Designing a nanobody against a cyanobacterial TIGR00725 family protein

The surface this nanobody covers is built mainly from two helical stretches, one early in the target's sequence and one near its end, together with a loop that follows the first. It is rich in alanine and also carries acidic side chains, a glutamine and a tryptophan. The target is a TIGR00725 family protein from Cyanobacteriota.

Target sequence: MVKIIVGVMGPGEQADSALQASAYRLGQAIAEAGWVLLTGGRNVGVMESASQGARASGGLTVGILPGCSTVNMSSAVDIPIITGLGDARNAINVLSSQVVVALGLGPGTASEIALALKAQKPLILLQPDHPTLAFWQRLSATPLTTADTVDAVIATIAQWVAGGTISPNSPTSH

Starting nanobody: DVQLQESGGGLVQAGGSLRLSCAASGSIDDFGIVGWWRQAPGKEREFVARINRKGKTYLADSVKGRFTISIDSAENTLALQMNRLKPEDTAVYYCFAVYGNAYWGQGTQVTVSS

In silico complex, binder last:
């Protein structure tokens, strides 16, 4: 049976401490829910904090790395995927996730949100500011899903799993 | 498939207490997260409390200090002790459980009269 893969996207070096704390709690909750955490795998910002949170709760972590080796990989990544694709690996991040959770903002995170919208991936924006939400809403034919808390993220994903929007056996379109 | 069944709801005056219970058809200890959500008429379902496998609890700010969540492994039940109830606590309360798959109960009505 294919595990539920939750992709967590957010800034690296520019993530402030509040964002890192949210990412850590999100990683913990994903692991507690029995889901797999997927990130861009690097040892900075949201990627690092989410990976460490999932590891602290005994979860399985996947890191989709941009380079040709595990240099700069988070020590909390269990399964490294070495791509050599640089920023182009962001498409792998999105397509490999059954749901994408984005928090914070930066050019890499924006690319992953855009790719999720284009691929019609289930997408949750955690704590978006109003201008950011307004921008992305213009690019979506349906109301975007937001969450104010990690607990709301988990509940939303759980509802989608129970209701068949997210299926372990039938990932969404390519 | 796991079935969750809530009980213990009812009518109570403001300031009173209720204890909700959730029975699971499978072992409740097999889930990574178990908890309670609630939905008042015309509102979105909102988080109330959850407890993880290590026994760590998380409560919504609106219920901290008034509600306590616990697991009774011997009875295979999840409980929510609700004290100092307020009219705004009036809602249908849902038990939920997650580990890979996710399950929700049918809900139990709690009504707090002023």
């Amino acid at each position: 049976m294919v595990k539920i893969i939750v992709g967590v996207m957010g800034p690296g070096e520019q993530a402030d401490s509040a964002l890192q704390a949210s990412a850590y709690r999100l990683g913990q909750a994903i692991a507690e829910a029995g889901w797999v955490l997927l990130t861009g795998g690097r040892n900075v910002g949201v990627m690092e904090s989410a990976s460490q949170g999932a590891r602290a709760s005994g979860g399985l972590t996947v890191g989709i790395l941009p380079g040709c080796s595990t240099v700069n990989m988070s020590s909390a990544v269990d399964i490294p995927i070495i791509t050599g694709l640089g920023d182009a690996r962001n498409a792998i991040n999105v397509l490999s996730s059954q749901v994408v959770v984005a928090l914070g903002l930066g050019p890499g995170t924006a690319s992953e949100i855009a790719l999720a919208l284009k691929a019609q991936k289930p997408l949750i924006l955690l704590q978006p500011d109003h201008p950011t939400l307004a921008f992305w809403q213009r690019l979506s034919a349906t109301p975007l899903t937001t969450a104010d808390t990690v607990d709301a993220v988990i509940a939303t994903i759980a509802q989608w799993v129970a209701g068949g929007t997210i299926s372990p056996n039938s990932p969404t379109s390519h | 498939d796991v079935q969750l069944q809530e009980s213990g709801g009812g009518l109570v005056q403001a300031g009173g207490s209720l204890r909700l219970s959730c029975a699971a058809s499978g072992s409740i200890d097999d889930f990574g997260i178990v908890g309670w959500w609630r939905q008042a008429p015309g509102k979105e379902r909102e988080f109330v409390a959850r407890i993880n496998r290590k026994g760590k609890t998380y409560l919504a700010d609106s219920v901290k200090g008034r509600f306590t969540i616990s697991i009774d492994s011997a009875e295979n039940t999840l409980a929510l002790q609700m004290n100092r109830l307020k009219p705004e606590d009036t809602a249908v309360y849902y038990c939920f459980a997650v580990y890979g798959n996710a399950y929700w109960g049918q809900g139990t009505q709690v009504t707090v009269s002023s």

Every structure and binding outcome here comes from computation, not from experiment. Residues are numbered sequentially along each chain, not by an antibody scheme.

At the start, the nanobody's CDR3 loop lies against target residues Ala33 to Trp35. In CDR2, Arg50 forms salt bridges with the target's Glu32 and Asp151, while framework residues Trp37, Phe47 and Trp104 rest on the later helix. Each step makes one substitution in the baseline, meaning the best nanobody so far, and is judged against it.

Step 1 puts methionine in place of Ile33 in CDR1, and computed binding is about unchanged. Isoleucine rests against the target's Glu32 and Ala33, and the longer methionine also reaches Ala29 and Ile154. The nanobody's Arg50 meanwhile loses its packing against target Asp151, which may offset the gain. Ile33 stays.

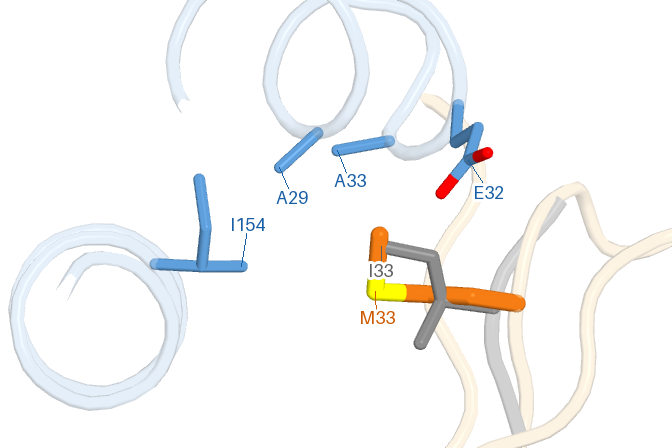
Methionine in place of Ile33, with the old side chain gray, the new one orange and target residues Ala29, Glu32, Ala33 and Ile154 blue. These views use one predicted model apiece and draw its polar contacts as dashes; the discussion ignores those that don't recur across predictions.

Step 2, histidine in place of Asn52 in CDR2, is predicted to bind far worse. Both side chains hydrogen-bond to the target's Glu32, but the variant loses the salt bridge from Arg50 to that glutamate and the contact of Tyr99 with target Ala33. The bulkier ring probably unsettles its neighbours, and Asn52 is kept.

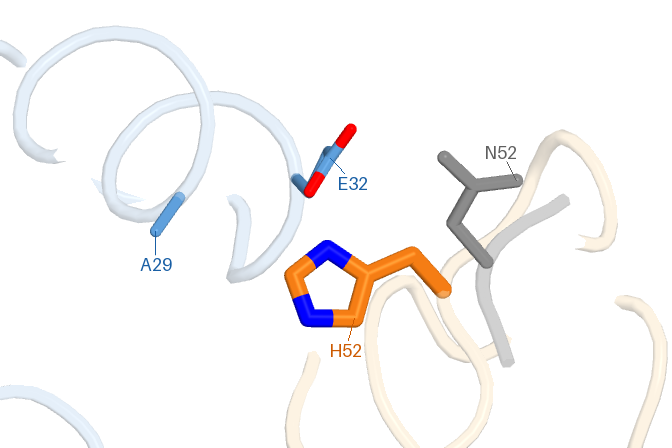
Histidine in place of Asn52, beside the target's Ala29 and Glu32.

In step 3, leucine in place of Gly100 in CDR3 is predicted to diminish binding. Glycine uses its backbone to hydrogen-bond with the target's Ala33 backbone and with Trp35. Leucine keeps both bonds and adds a contact with target Gly34, so the contacts do not explain the loss. The loop may prefer glycine's backbone freedom, and the baseline retains it.

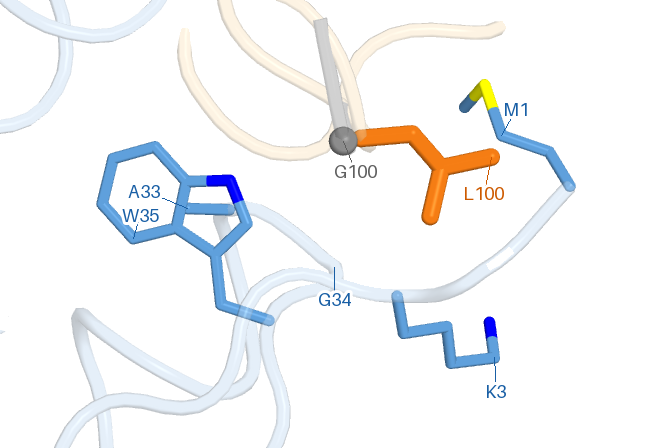
Leucine in place of Gly100, with target residues including Ala33, Gly34 and Trp35.

Step 4 sets valine in place of Phe96 at the base of CDR3, and computed binding goes up. Neither residue makes steady contact with the target. Elsewhere, Trp104 gains a contact with target Ala158, and Arg50 loses its packing against target Asp151. The effect is presumably indirect, perhaps because a smaller side chain lets nearby residues settle differently. Val96 enters the baseline.

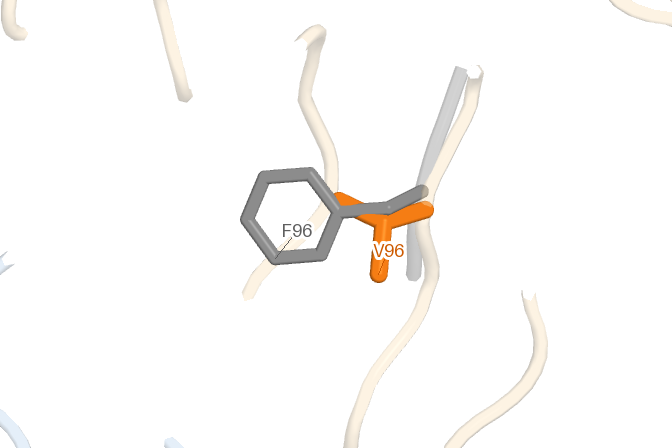
Valine in place of Phe96, with no target residue near enough to be drawn.

With arginine in place of Lys54 in CDR2, step 5 is predicted to bind about as well as the baseline. Lysine has no lasting contact here, and arginine only grazes the target's Ala56, apparently too lightly to matter. Lys54 remains.

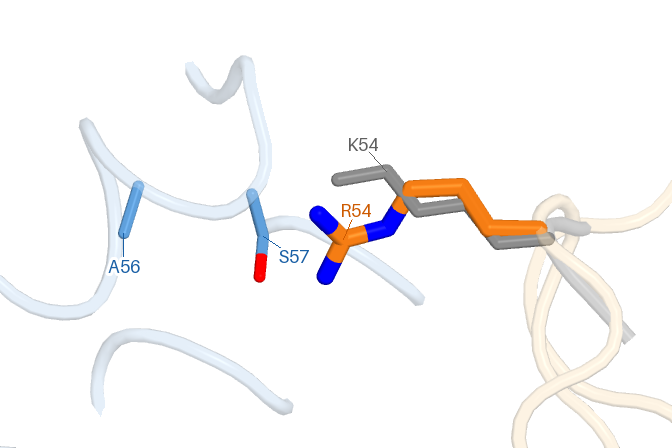
Arginine in place of Lys54, near the target's Ala56 and Ser57.

Step 6 tries glycine in place of Tyr99 in CDR3, and the variant is predicted to bind far more weakly. The tyrosine lies against the target's Ala33 and Gly34, small residues that let a flat ring approach closely. Without it, the nanobody cannot be placed reliably on the target, so there are no new contacts to interpret. Tyrosine stays.

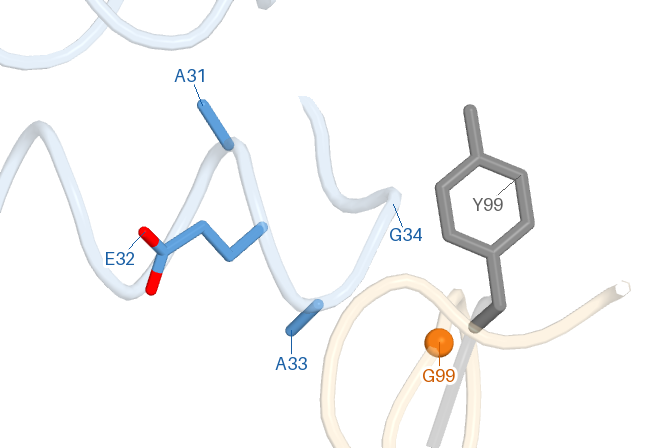
Glycine in place of Tyr99, laid onto the earlier design's pose, with target residues Ala31 to Gly34.

Glutamate in place of Tyr99, in step 7, sends computed binding sharply down. The bound arrangement is again uncertain. A plausible reading is that a carboxylate, which is costly to remove from water, cannot stand in for a ring against the target's Ala33 and Gly34. The baseline is unchanged.

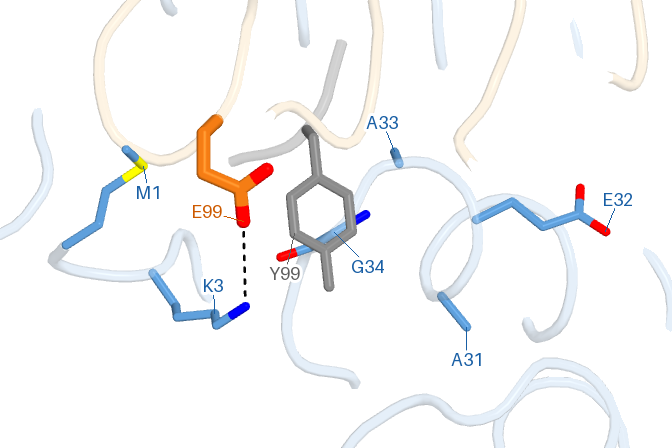
Glutamate in place of Tyr99, with the target's Met1, Lys3 and Ala31 to Gly34.

Step 8 places leucine in the same position, in place of Tyr99, and predicted binding holds roughly level. Leucine only brushes the target's Glu32, Ala33 and Gly34, whereas tyrosine sits against the latter two. Read beside glycine and glutamate, this suggests that nonpolar bulk matters more than aromaticity. Tyr99 is carried forward.

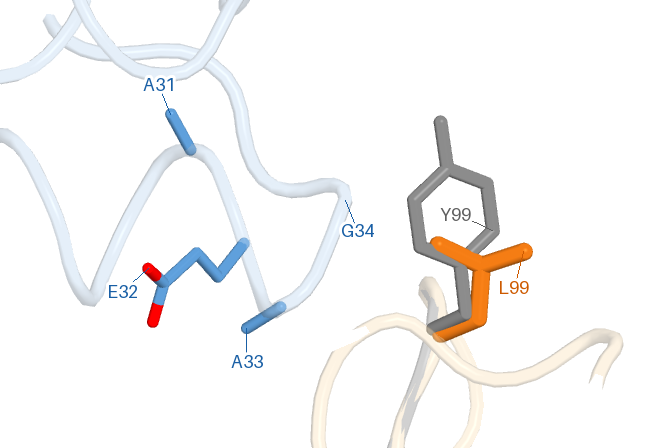
Leucine in place of Tyr99, beside target residues Ala31 to Gly34.

In step 9, lysine in place of Tyr58 in CDR2 is predicted to diminish binding greatly. Tyrosine makes only glancing contact with the target's Glu32, while lysine forms a salt bridge with Asp151. These contacts do not account for the drop, although another positive charge near Arg50, which already pairs with that aspartate, may be unfavorable. Tyr58 is kept.

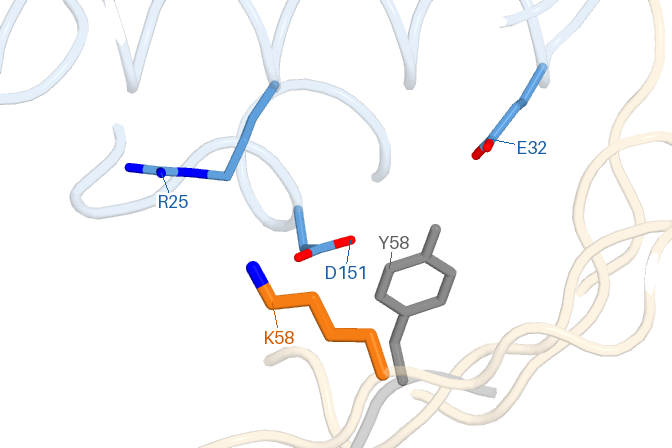
Lysine in place of Tyr58, with the target's Arg25, Glu32 and Asp151.

Step 10, glutamate in place of Arg50, is predicted to bind better. The salt bridges from this position to the target's Glu32 and Asp151 disappear, and the nanobody shifts. Glu50 lies against target Ala155 and Gln159 and hydrogen-bonds to the glutamine. Ile33 moves from the target's Glu32 and Ala33 onto Ile154 and Ala158, and Trp37 trades target Ala155 for Gln159. The new fit along the later helix appears to be worth more than the old ion pairs, whose attraction is partly cancelled by the cost of shedding water. Glu50 joins Val96 in the baseline.

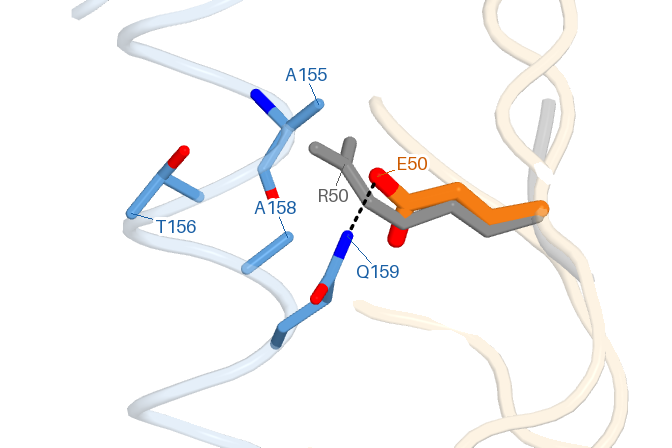
Glutamate in place of Arg50, with the old nanobody laid onto the new pose beside target residues Ala155, Thr156, Ala158 and Gln159.

Step 11 returns to glycine in place of Tyr99 on this new baseline, and computed binding goes down steeply. Tyrosine still covers the target's Ala33 and Gly34, whereas glycine scarcely reaches Ala33. The need for a side chain here seems to survive the shift, and Tyr99 remains.

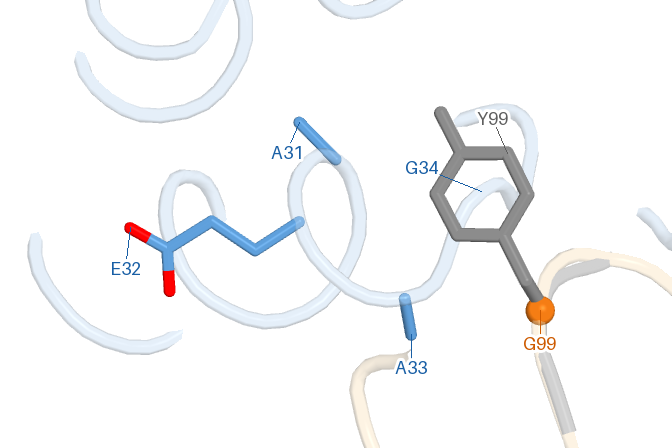
Glycine in place of Tyr99, with target residues Ala31 to Gly34.

With lysine in place of Asn52, step 12 is predicted to bind more weakly. Asparagine only skims the target's Asp151, and lysine makes a salt bridge to it. However, Lys54 loses the bridge it has to that aspartate in the baseline, and Arg53 loses its hydrogen bond to the backbone of target Glu32. The new lysine seems to displace an existing partner, so the added charge gains nothing. Asn52 stays.

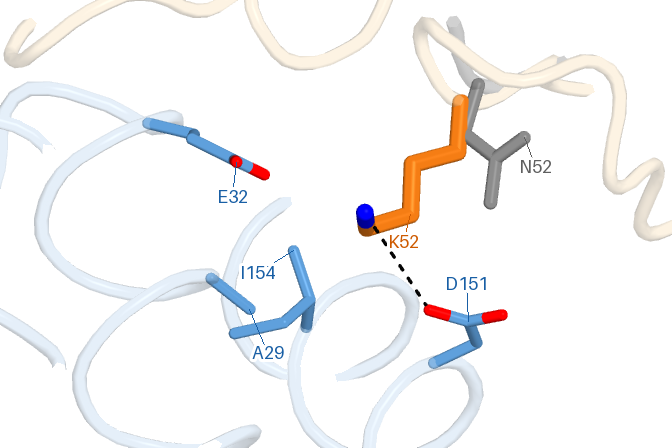
Lysine in place of Asn52, with the target's Ala29, Glu32, Asp151 and Ile154.

Step 13 puts tryptophan in place of Tyr99, and computed binding hardly moves. The larger ring keeps the contacts with the target's Ala33 and Gly34 and extends to Glu32. Tyrosine apparently covers enough of this patch already, and it is retained.

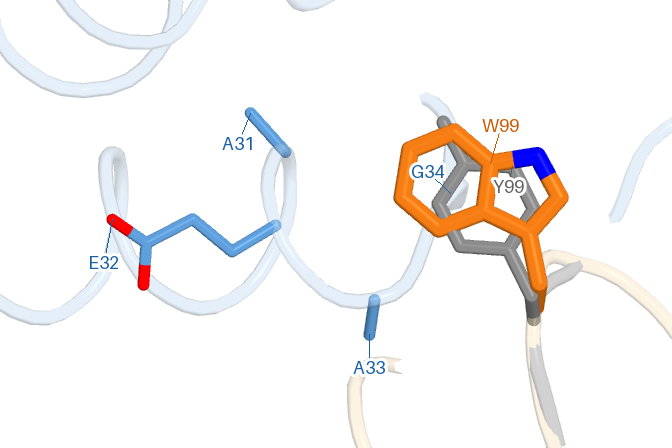
Tryptophan in place of Tyr99, beside target residues Ala31 to Gly34.

Asparagine in place of Gly100, in step 14, is predicted to bind far worse. Glycine's backbone hydrogen bonds to the target's Ala33 and Trp35 give way to contacts with Met1, Lys3 and Ile4, including a hydrogen bond to the Ile4 backbone. The disturbance spreads: Ile33 exchanges target Ile154 for Trp35, Trp37 leaves target Gly163, and Glu50 loses its hydrogen bond to target Gln159. A new salt bridge from Lys54 to target Glu32 evidently does not compensate. Gly100 is kept.

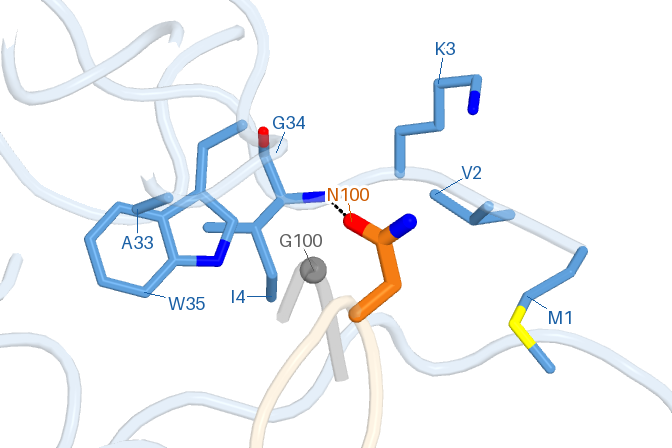
Asparagine in place of Gly100, with target residues Met1 to Ile4 and Ala33 to Trp35.

In step 15, glutamine in place of Glu50 leaves predicted binding much the same. Both residues lie against the target's Ala155 and Gln159, but glutamine hydrogen-bonds to the Ala155 backbone instead of to Gln159. This suggests that the gain in step 10 owes more to replacing arginine than to adding a negative charge. Glu50 remains.

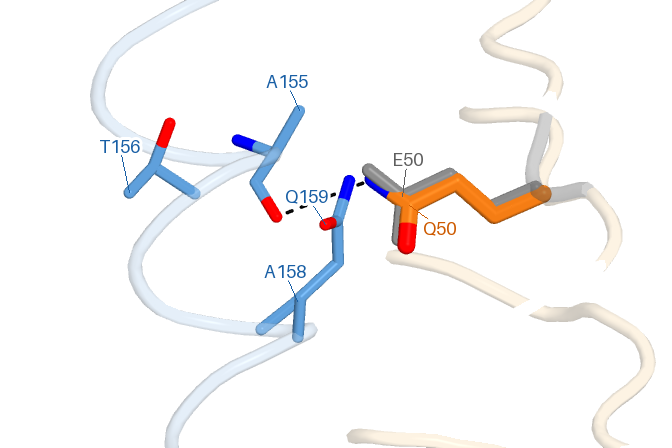
Glutamine in place of Glu50, with the target's Ala155, Thr156, Ala158 and Gln159.

Step 16, phenylalanine in place of Tyr99, is predicted to bind about equally well. The ring still rests on the target's Ala33 and Gly34 and also meets Glu32. The tyrosine hydroxyl therefore looks dispensable, though the baseline keeps Tyr99.

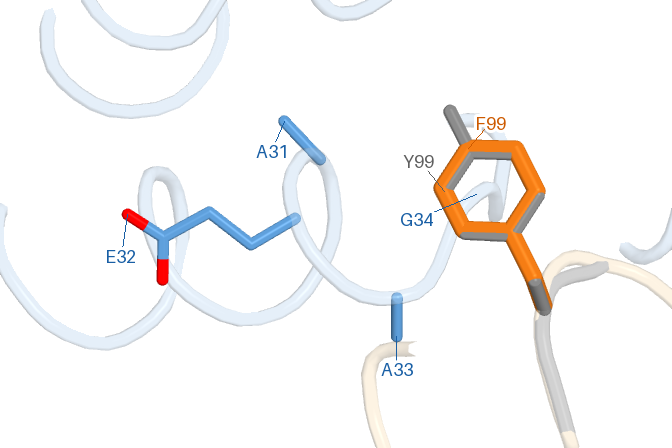
Phenylalanine in place of Tyr99, beside target residues Ala31 to Gly34.

Step 17 sets tyrosine in place of Ala102 in CDR3, and computed binding goes down by a wide margin. Alanine fits against the target's Val161 and Ala162. Tyrosine touches these and Pro168 too, but Glu50 loses its hydrogen bond to target Gln159. The large ring may push the nanobody out of its close fit with the helix. Ala102 stays.

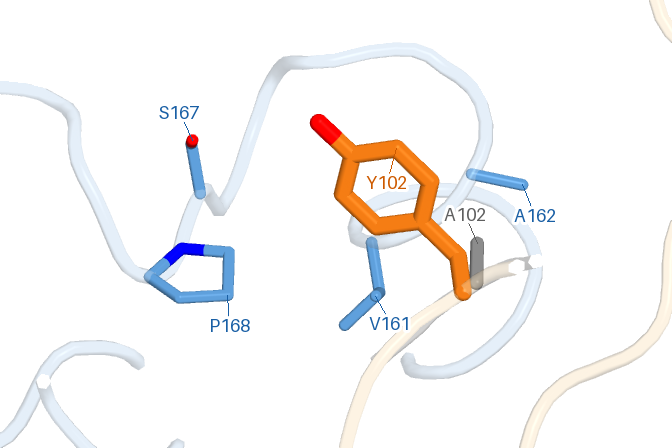
Tyrosine in place of Ala102, with the target's Val161, Ala162, Ser167 and Pro168.

With isoleucine in place of Val98 in CDR3, step 18 shows no clear change in computed binding. Both branched side chains contact the target's Trp35 and Ala158. Tyr99 gains a contact with target Glu32, and Glu50 loses its hydrogen bond to target Gln159, so losing that bond alone probably does not explain steps 14 and 17. Val98 is retained.

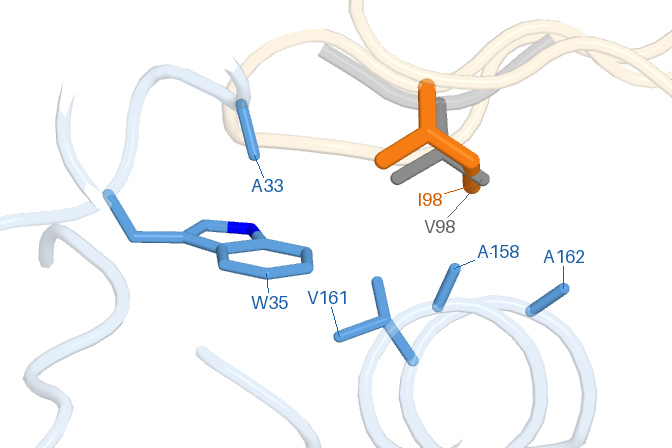
Isoleucine in place of Val98, with target residues including Trp35 and Ala158.

The best design overall carries valine in place of Phe96 and glutamate in place of Arg50. It is predicted to bind far more tightly than the starting nanobody, and its interface is modelled with confidence.

Final nanobody: DVQLQESGGGLVQAGGSLRLSCAASGSIDDFGIVGWWRQAPGKEREFVAEINRKGKTYLADSVKGRFTISIDSAENTLALQMNRLKPEDTAVYYCVAVYGNAYWGQGTQVTVSS

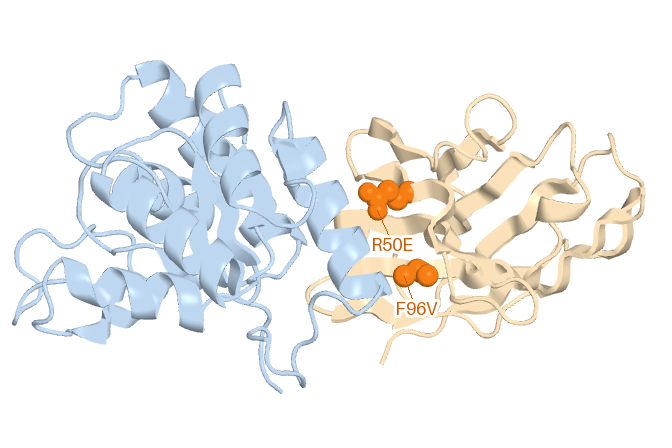
The whole final complex, with the target pale blue, the nanobody pale orange and the Glu50 and Val96 side chains as orange spheres.

The predictions favor a binder that lays mostly nonpolar side chains along the target's later helix. Ile33 meets the target's Ile154 and Ala158, Val98 spans its Trp35 and Ala158, and the framework aromatics Trp37, Phe47 and Trp104 cover the region around its Gln159 and Ala162. Position 50 does well with glutamate or glutamine facing target Ala155 and Gln159, and position 96 does better with valine than phenylalanine despite making no steady contact. CDR2 adds polar links, from Arg53 and Tyr58 to the backbones of target Glu32 and Ala152 respectively, and from Lys54 to target Asp151.

Against the target's Ala33 to Trp35, the predictions favor glycine at position 100, bonding through its backbone, and a sizeable, largely nonpolar residue at 99, where tyrosine, phenylalanine, tryptophan and, in the earlier pose, leucine fare alike. Position 102 is better served by a small alanine than by tyrosine. The choices to avoid are glycine or glutamate at 99, leucine or asparagine at 100, histidine or lysine at 52, and lysine at 58, this last tested only before the shift. Although the surface offers acidic partners, the predictions reward a close overall fit more than new salt bridges to them.